# Mutations at an antibody interface with archaeal ribosomal protein eS6

A proline in a surface loop marks the site on the target, the archaeal small ribosomal subunit protein eS6. Both chains of the starting antibody Fv rest against it, and nonpolar patches and charged side chains make up much of the surrounding interface. All structures and outcomes here are computational predictions, and none has been tested in the laboratory.

Target sequence: MEIKLVISDPSSGKAHQFELKDEKARIFLGKKIGDTVDLTPIGFPGYKVKITGGSDKDGFPMRKDVQGTGRRRILLSSGPGYRPREKGIRKRKTVRGNTISEEIVQVNVKVIESGEKSLEELRGG

Starting design: VH: QVQLQQSGPRLVRPSQTLSLTCAISGDSISNADALWSWIRQSPSRGLEWLGRTLGFKPRNNDYAVSVKSRITVNPDTSRNQFTLQLNSVTPEDTALYYCARLEISLQGPRREYWGQGTLVTVSS VL: QSALTQPASVSGSPGQSITISCTGTSSDVEHFLLVSWYQQHPDKAPKVLLYDVSKRPSGVSSRFSGSKSGNTASLTISGLQAEDQADYHCSSLESNAKLVFGGGTKLTVL

The two are predicted to dock like this:
Amino acid sequence: MEIKLVISDPSSGKAHQFELKDEKARIFLGKKIGDTVDLTPIGFPGYKVKITGGSDKDGFPMRKDVQGTGRRRILLSSGPGYRPREKGIRKRKTVRGNTISEEIVQVNVKVIESGEKSLEELRGG
Amino acid sequence: QVQLQQSGPRLVRPSQTLSLTCAISGDSISNADALWSWIRQSPSRGLEWLGRTLGFKPRNNDYAVSVKSRITVNPDTSRNQFTLQLNSVTPEDTALYYCARLEISLQGPRREYWGQGTLVTVSS
Amino acid sequence: QSALTQPASVSGSPGQSITISCTGTSSDVEHFLLVSWYQQHPDKAPKVLLYDVSKRPSGVSSRFSGSKSGNTASLTISGLQAEDQADYHCSSLESNAKLVFGGGTKLTVL
Repeated sequence: MEIKLVISDPSSGKAHQFELKDEKARIFLGKKIGDTVDLTPIGFPGYKVKITGGSDKDGFPMRKDVQGTGRRRILLSSGPGYRPREKGIRKRKTVRGNTISEEIVQVNVKVIESGEKSLEELRGG
Repeated sequence: QVQLQQSGPRLVRPSQTLSLTCAISGDSISNADALWSWIRQSPSRGLEWLGRTLGFKPRNNDYAVSVKSRITVNPDTSRNQFTLQLNSVTPEDTALYYCARLEISLQGPRREYWGQGTLVTVSS
Repeated sequence: QSALTQPASVSGSPGQSITISCTGTSSDVEHFLLVSWYQQHPDKAPKVLLYDVSKRPSGVSSRFSGSKSGNTASLTISGLQAEDQADYHCSSLESNAKLVFGGGTKLTVL
């Protein structure tokens, strides 16, 4: 399993990307959008993050309101997977459920608690 | 070289508080790469992780569910040490207690240091 | 009760290879992460042999190797030596960031 972890830091207004492989990536398996994850065990001492989204291997975005790990075709008015050209237009779109599985290749998180080392320092290692 | 020296009582009565100290030499309690941990060992339960402190962020401690209601791990930057407090002990808390410096990083070698162990007996 | 199951004992002769298993009690692989192995001689603290399933710290012999498949991790000791006689513990990180240990395995070198 390999994921791109995108960490958004509200305090700096920046986002940072990290490549996680195998066992370190698996810490996200079974987690849902909205869950808090402590990244300390995988090399981010003191960092706690909240899962905000992600995408699967074919680029389908995860949605918080869709239960499970699978893809579903749902009727959307707006949000992840559909941006209408006019308000009120709905279309059926394929999206990914809110639960992370091995088919997820990107996980987006935001920082809730920071560690002592900055995310720039952690990338430089 | 990092060394961990444990101290504390070897006999504690039931219902009292077990209190142990781990003094650090060769490193700082505030080291950002260190997880300052307590682990105990008994014949009936084997090795059991009790909890840890980060030192630099003492409100971000983590504890085992089995002891969460009774445990506190406190760093002391002025003395370069950390303590274990386990409240309301019973004979089932009789064990060999270890402090340890565990290390987690994205890359690089993993360095672990353990204290010498303190055998604590809980008995009347 | 240990969350990880290990055999109580294993034995082997000098020069042989032996394998010690460590099995999570849950079928969910996300609860059996970042497996480490520890060696413990009598009256001594545990010493880490392997971390992140198969990585060796500096100073640990290449005779020690690790693998993981599904809900089971394995420590293999090749070229068994008398000083390998010890207790061996597995540990894993659960998805809630808490550390758990196996019950331990006593290795006897015959």

Numbering is sequential along each chain and follows no antibody convention; the proline is target P41. Antibody residues are labelled heavy-chain or light-chain. Each trial mutates the template, the best design so far, and is compared with it.

## Trial 1: heavy-chain F56Y and Q107F

With heavy-chain F56Y and Q107F, predicted binding is essentially unchanged. Heavy-chain F56 lies against target P45 and E116, whereas the tyrosine keeps only E116. Heavy-chain Q107 has no stable partner, and its replacement merely grazes target L122, R123 and G125. Heavy-chain L106 also loses contact with target G43. Neither mutation is kept.

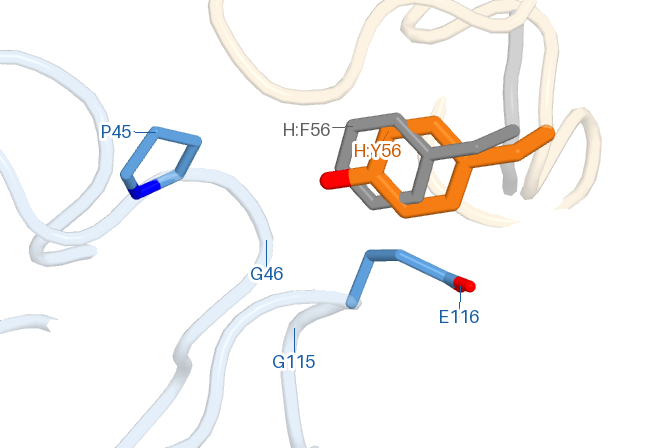
Heavy-chain F56Y, with the old side chain in gray, the new one in orange, and target P45, G46, G115 and E116 in blue. These views use one predicted model apiece and draw its polar contacts as dashes; the description keeps to bonds found in a majority of the models.

## Trial 2: heavy-chain A32S and Q107P

The design with heavy-chain A32S and Q107P ranks about level with the template. Heavy-chain A32 rests on target E116 and K117, while serine only brushes these and P45. The proline, like the glutamine before it, makes no lasting contact. Heavy-chain L106 loses its packing with target F18 and F44 at no evident cost. The template stays.

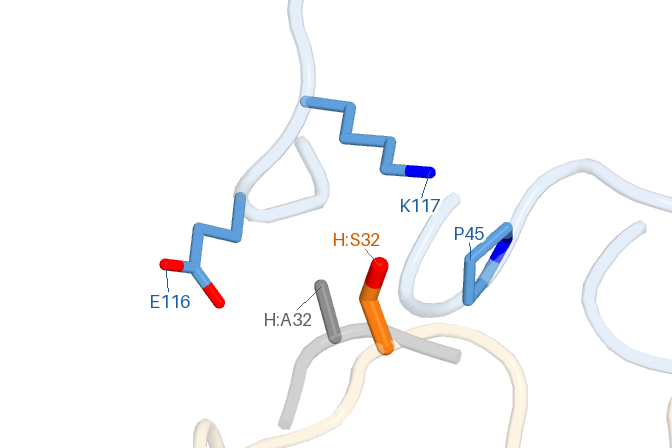
Heavy-chain A32S beside target P45, E116 and K117.

## Trial 3: heavy-chain I104L and light-chain L33Y

Heavy-chain I104L with light-chain L33Y gives a poorer predicted binder. Heavy-chain residue 104, in CDR-H3, shifts from target P41 and I42 to T40, P41 and P45. Light-chain L33 covers target R26 and I27 in a helix, but tyrosine holds only I27. Light-chain K68 now approaches the similarly positive target R26, and heavy-chain L106 loses target F18. Lost packing and repulsion may both contribute, though neither mutation can be blamed alone. Both are dropped.

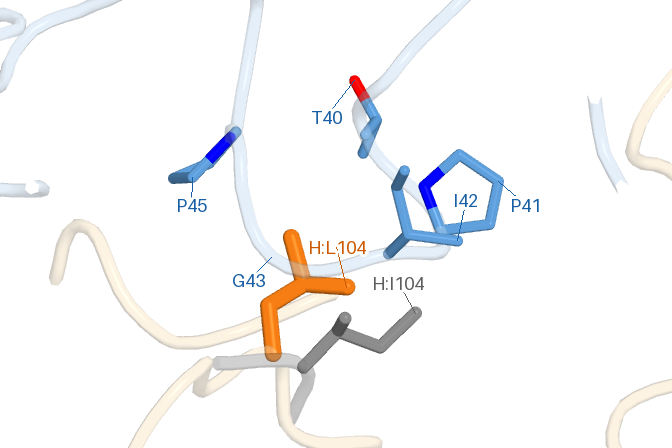
Heavy-chain I104L with target T40, P41, I42, G43 and P45.

## Trial 4: heavy-chain D33L and light-chain L34V

After heavy-chain D33L and light-chain L34V, predicted binding is reduced. The salt bridge from heavy-chain D33 to target K117 gives way to simple packing. Light-chain L34 lies against target E23 and hydrogen-bonds to it through the backbone, whereas valine only skims target P41. Each mutation takes a polar partner from a charged target residue, so either could explain the decline. Neither is carried forward.

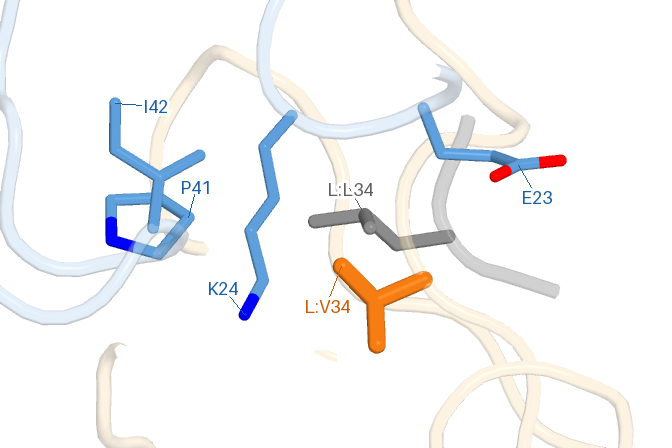
Light-chain L34V with target E23, K24, P41 and I42.

## Trial 5: heavy-chain N60K

Heavy-chain N60K leaves predicted binding about the same. The lysine keeps the asparagine's hydrogen bond to the target G46 backbone, packs there, bonds to the S114 backbone and forms a salt bridge with E113. However, hydrogen bonds are lost between heavy-chain K57 and target S114, and between light-chain L34 and target E23. The gains and losses plausibly cancel, and the template is retained.

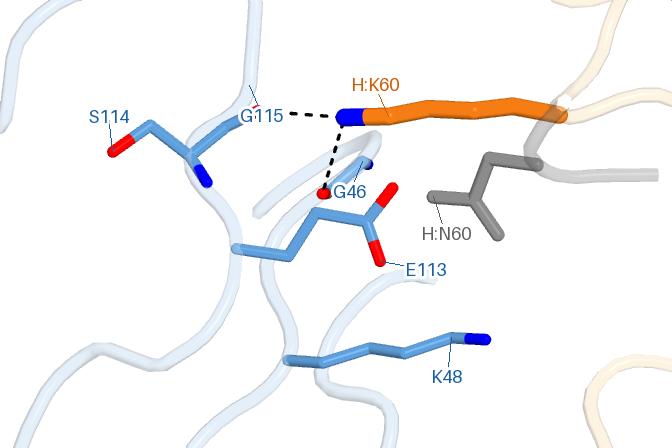
Heavy-chain N60K near target G46, E113 and S114.

## Trial 6: light-chain L33Q and L34R

With light-chain L33Q and L34R, the design ranks far worse and is discarded. In the template, these CDR-L1 leucines cover target E23, R26 and I27. The mutant cannot be placed reliably on the target, so its contacts are unknown. Replacing adjacent nonpolar side chains with polar and charged ones may remove an important packing surface.

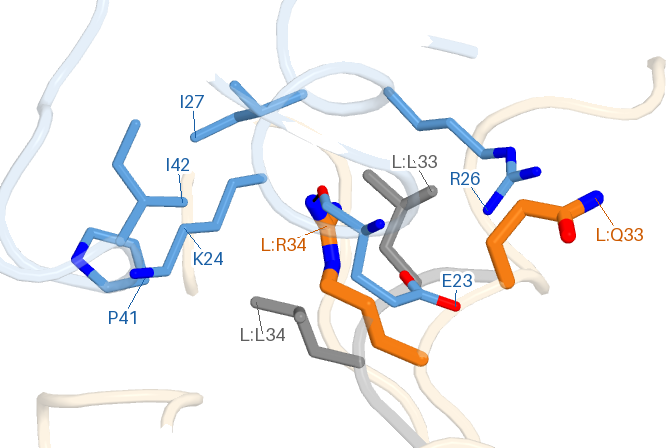
Light-chain L33Q and L34R with target E23, K24, R26, I27, P41 and I42.

## Trial 7: light-chain L33N

The light-chain L33N variant is predicted to bind more weakly. Asparagine leaves target R26 and I27 for E23, resting against it and bonding to its backbone, while light-chain L34 loses its own hydrogen bond to that residue. The new polar contact apparently cannot make up for these losses, which suggests that the target helix suits a nonpolar partner. The leucine stays.

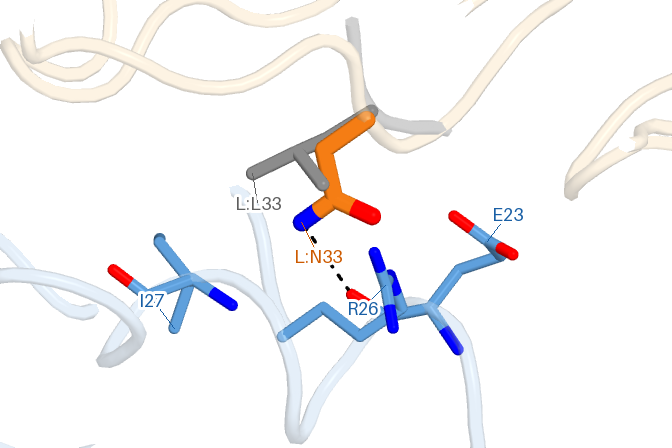
Light-chain L33N beside target E23, R26 and I27.

## Trial 8: heavy-chain I104V

Heavy-chain I104V improves predicted binding. Isoleucine contacts target P41 and I42, while the shorter valine lies along T40, P41, G43 and P45. Its compact, branched shape may let CDR-H3 settle more closely against this loop. Leucine reaches similar residues in trial 3, but the second mutation there prevents a direct comparison. The valine variant becomes the template.

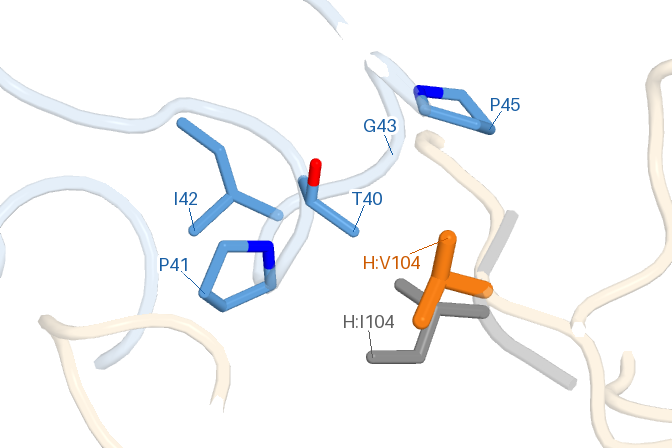
Heavy-chain I104V with target T40, P41, I42, G43 and P45.

## Trial 9: heavy-chain N60Y

Heavy-chain N60Y yields a better predicted binder. In the current template the asparagine only grazes target E113, and tyrosine makes light contact with G46, E113 and S114. Elsewhere, heavy-chain L106 gains packing with target L122, and light-chain K68 loses packing with target E23. A broad ring may suit this glycine-containing surface, but such faint contacts do not clearly explain the gain. The mutation is kept.

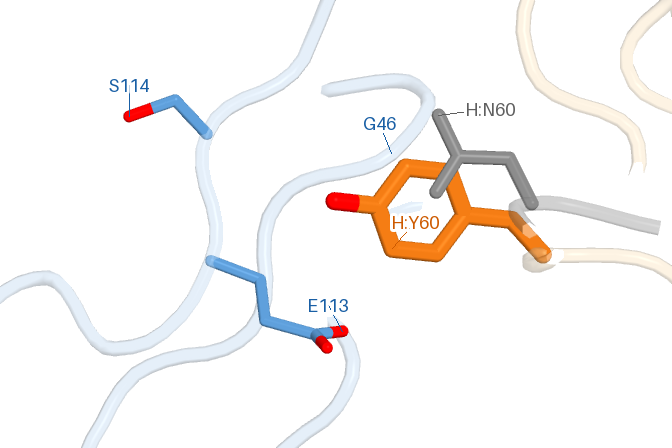
Heavy-chain N60Y near target G46, E113 and S114.

## Trial 10: heavy-chain L54N

Heavy-chain L54N ranks worse than the template. The leucine, in CDR-H2, sits against target P45, whereas asparagine finds no steady partner. Heavy-chain R59 gains a salt bridge with target E113, and light-chain K68 regains packing with target E23. Losing nonpolar cover of the proline ring probably outweighs these additions, and the mutation is dropped.

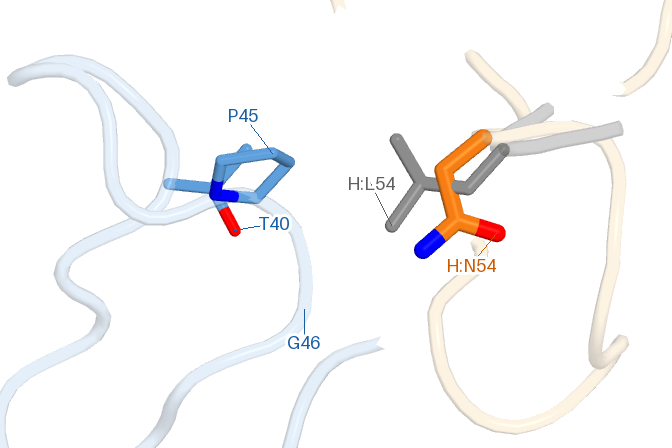
Heavy-chain L54N with target T40, P45 and G46.

## Trial 11: heavy-chain R111K and light-chain L93Y

Carrying heavy-chain R111K and light-chain L93Y, the Fv is predicted to bind more tightly. Heavy-chain residue 111 makes no stable target contact in either form. Light-chain residue 93 stays on target P41, now offering an aromatic face, which often pairs well with proline. Heavy-chain Y60 also gains contact with target E116. The new tyrosine is a plausible cause, but its effect is not isolated. Both mutations enter the template.

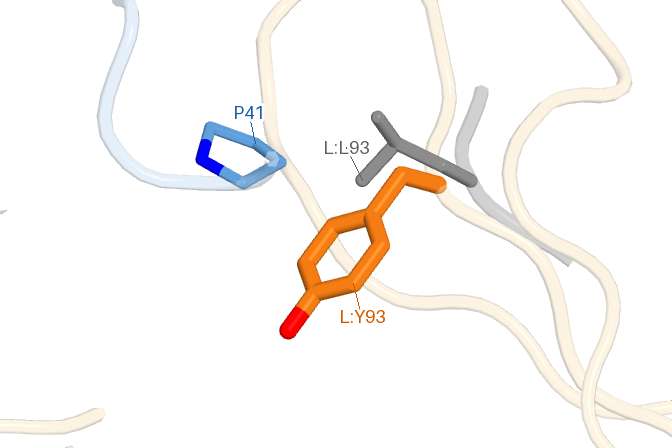
Light-chain L93Y beside target P41.

## Trial 12: heavy-chain Q107F

Heavy-chain Q107F on its own makes no appreciable difference to predicted binding. Glutamine brushes target K24 and G125, while phenylalanine rests on G125. This glycine ends the target sequence and probably offers little surface for burying a ring. The glutamine is retained.

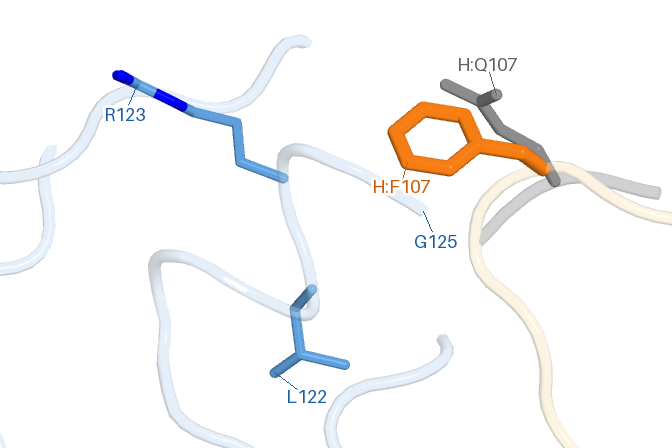
Heavy-chain Q107F near target L122, R123 and G125.

## Trial 13: heavy-chain L35M

The heavy-chain L35M variant ranks about the same as the template. Both side chains lie against target T40, although heavy-chain V104 loses contact with target P41 in the mutant. The position appears to accept either nonpolar residue, and the leucine stays.

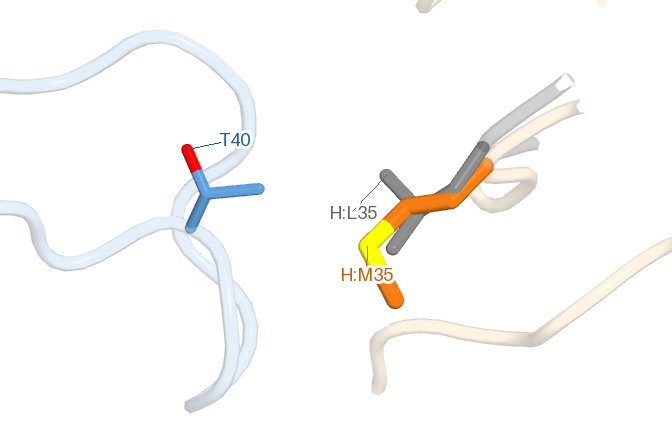
Heavy-chain L35M beside target T40.

## Trial 14: heavy-chain S105L

With heavy-chain S105L, predicted binding is effectively unchanged. Serine and leucine both hydrogen-bond to target K24 through their backbone, which probably explains why the side chain matters little. The mutation is not kept.

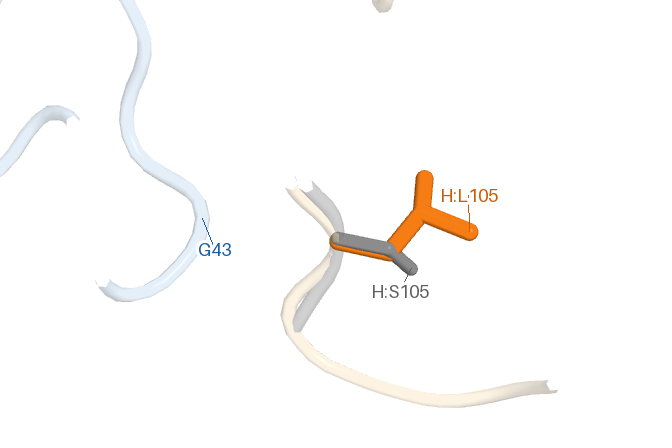
Heavy-chain S105L near target G43.

## The design with heavy-chain I104V, N60Y and R111K and light-chain L93Y

The best design overall is the template from trial 11. It ranks far better than the starting Fv, and its interface is predicted with confidence.

Final sequence: VH: QVQLQQSGPRLVRPSQTLSLTCAISGDSISNADALWSWIRQSPSRGLEWLGRTLGFKPRYNDYAVSVKSRITVNPDTSRNQFTLQLNSVTPEDTALYYCARLEVSLQGPRKEYWGQGTLVTVSS VL: QSALTQPASVSGSPGQSITISCTGTSSDVEHFLLVSWYQQHPDKAPKVLLYDVSKRPSGVSSRFSGSKSGNTASLTISGLQAEDQADYHCSSYESNAKLVFGGGTKLTVL

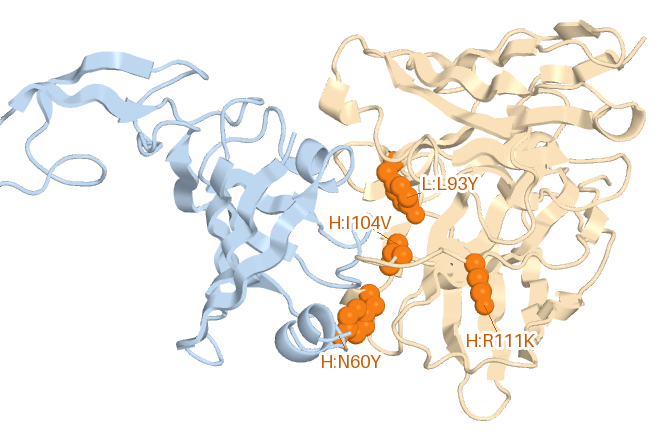
The whole final complex, with the target in pale blue, the antibody in pale orange and side chains that differ from the start as orange spheres.

## What the target wants from a binder

The predictions favor nonpolar cover of the target loop from T40 to P45. A compact valine at heavy-chain 104 spans both prolines, heavy-chain L54 covers target P45, and leucine or methionine at heavy-chain 35 meets target T40. Light-chain Y93 lies on target P41, though its benefit is seen only together with heavy-chain R111K. At heavy-chain 60, tyrosine is favored; in the final model it rests on target G46, G115 and E116 and bonds to the S114 backbone.

Around target E23, R26 and I27, the predictions favor leucines at light-chain 33 and 34. The final model also retains salt bridges from heavy-chain D33 to target K117 and from light-chain K68 to target E23, while heavy-chain L106 packs among target F18, G43, F44 and L122. No trial isolates the contribution of these last three antibody residues.

The main change to avoid is a polar replacement for a packing leucine, whether at heavy-chain 54, at light-chain 33, or at light-chain 33 and 34 together. Variants that gain a salt bridge to target E113 show no net predicted benefit, and neither do those with larger nonpolar side chains at heavy-chain 105 or 107.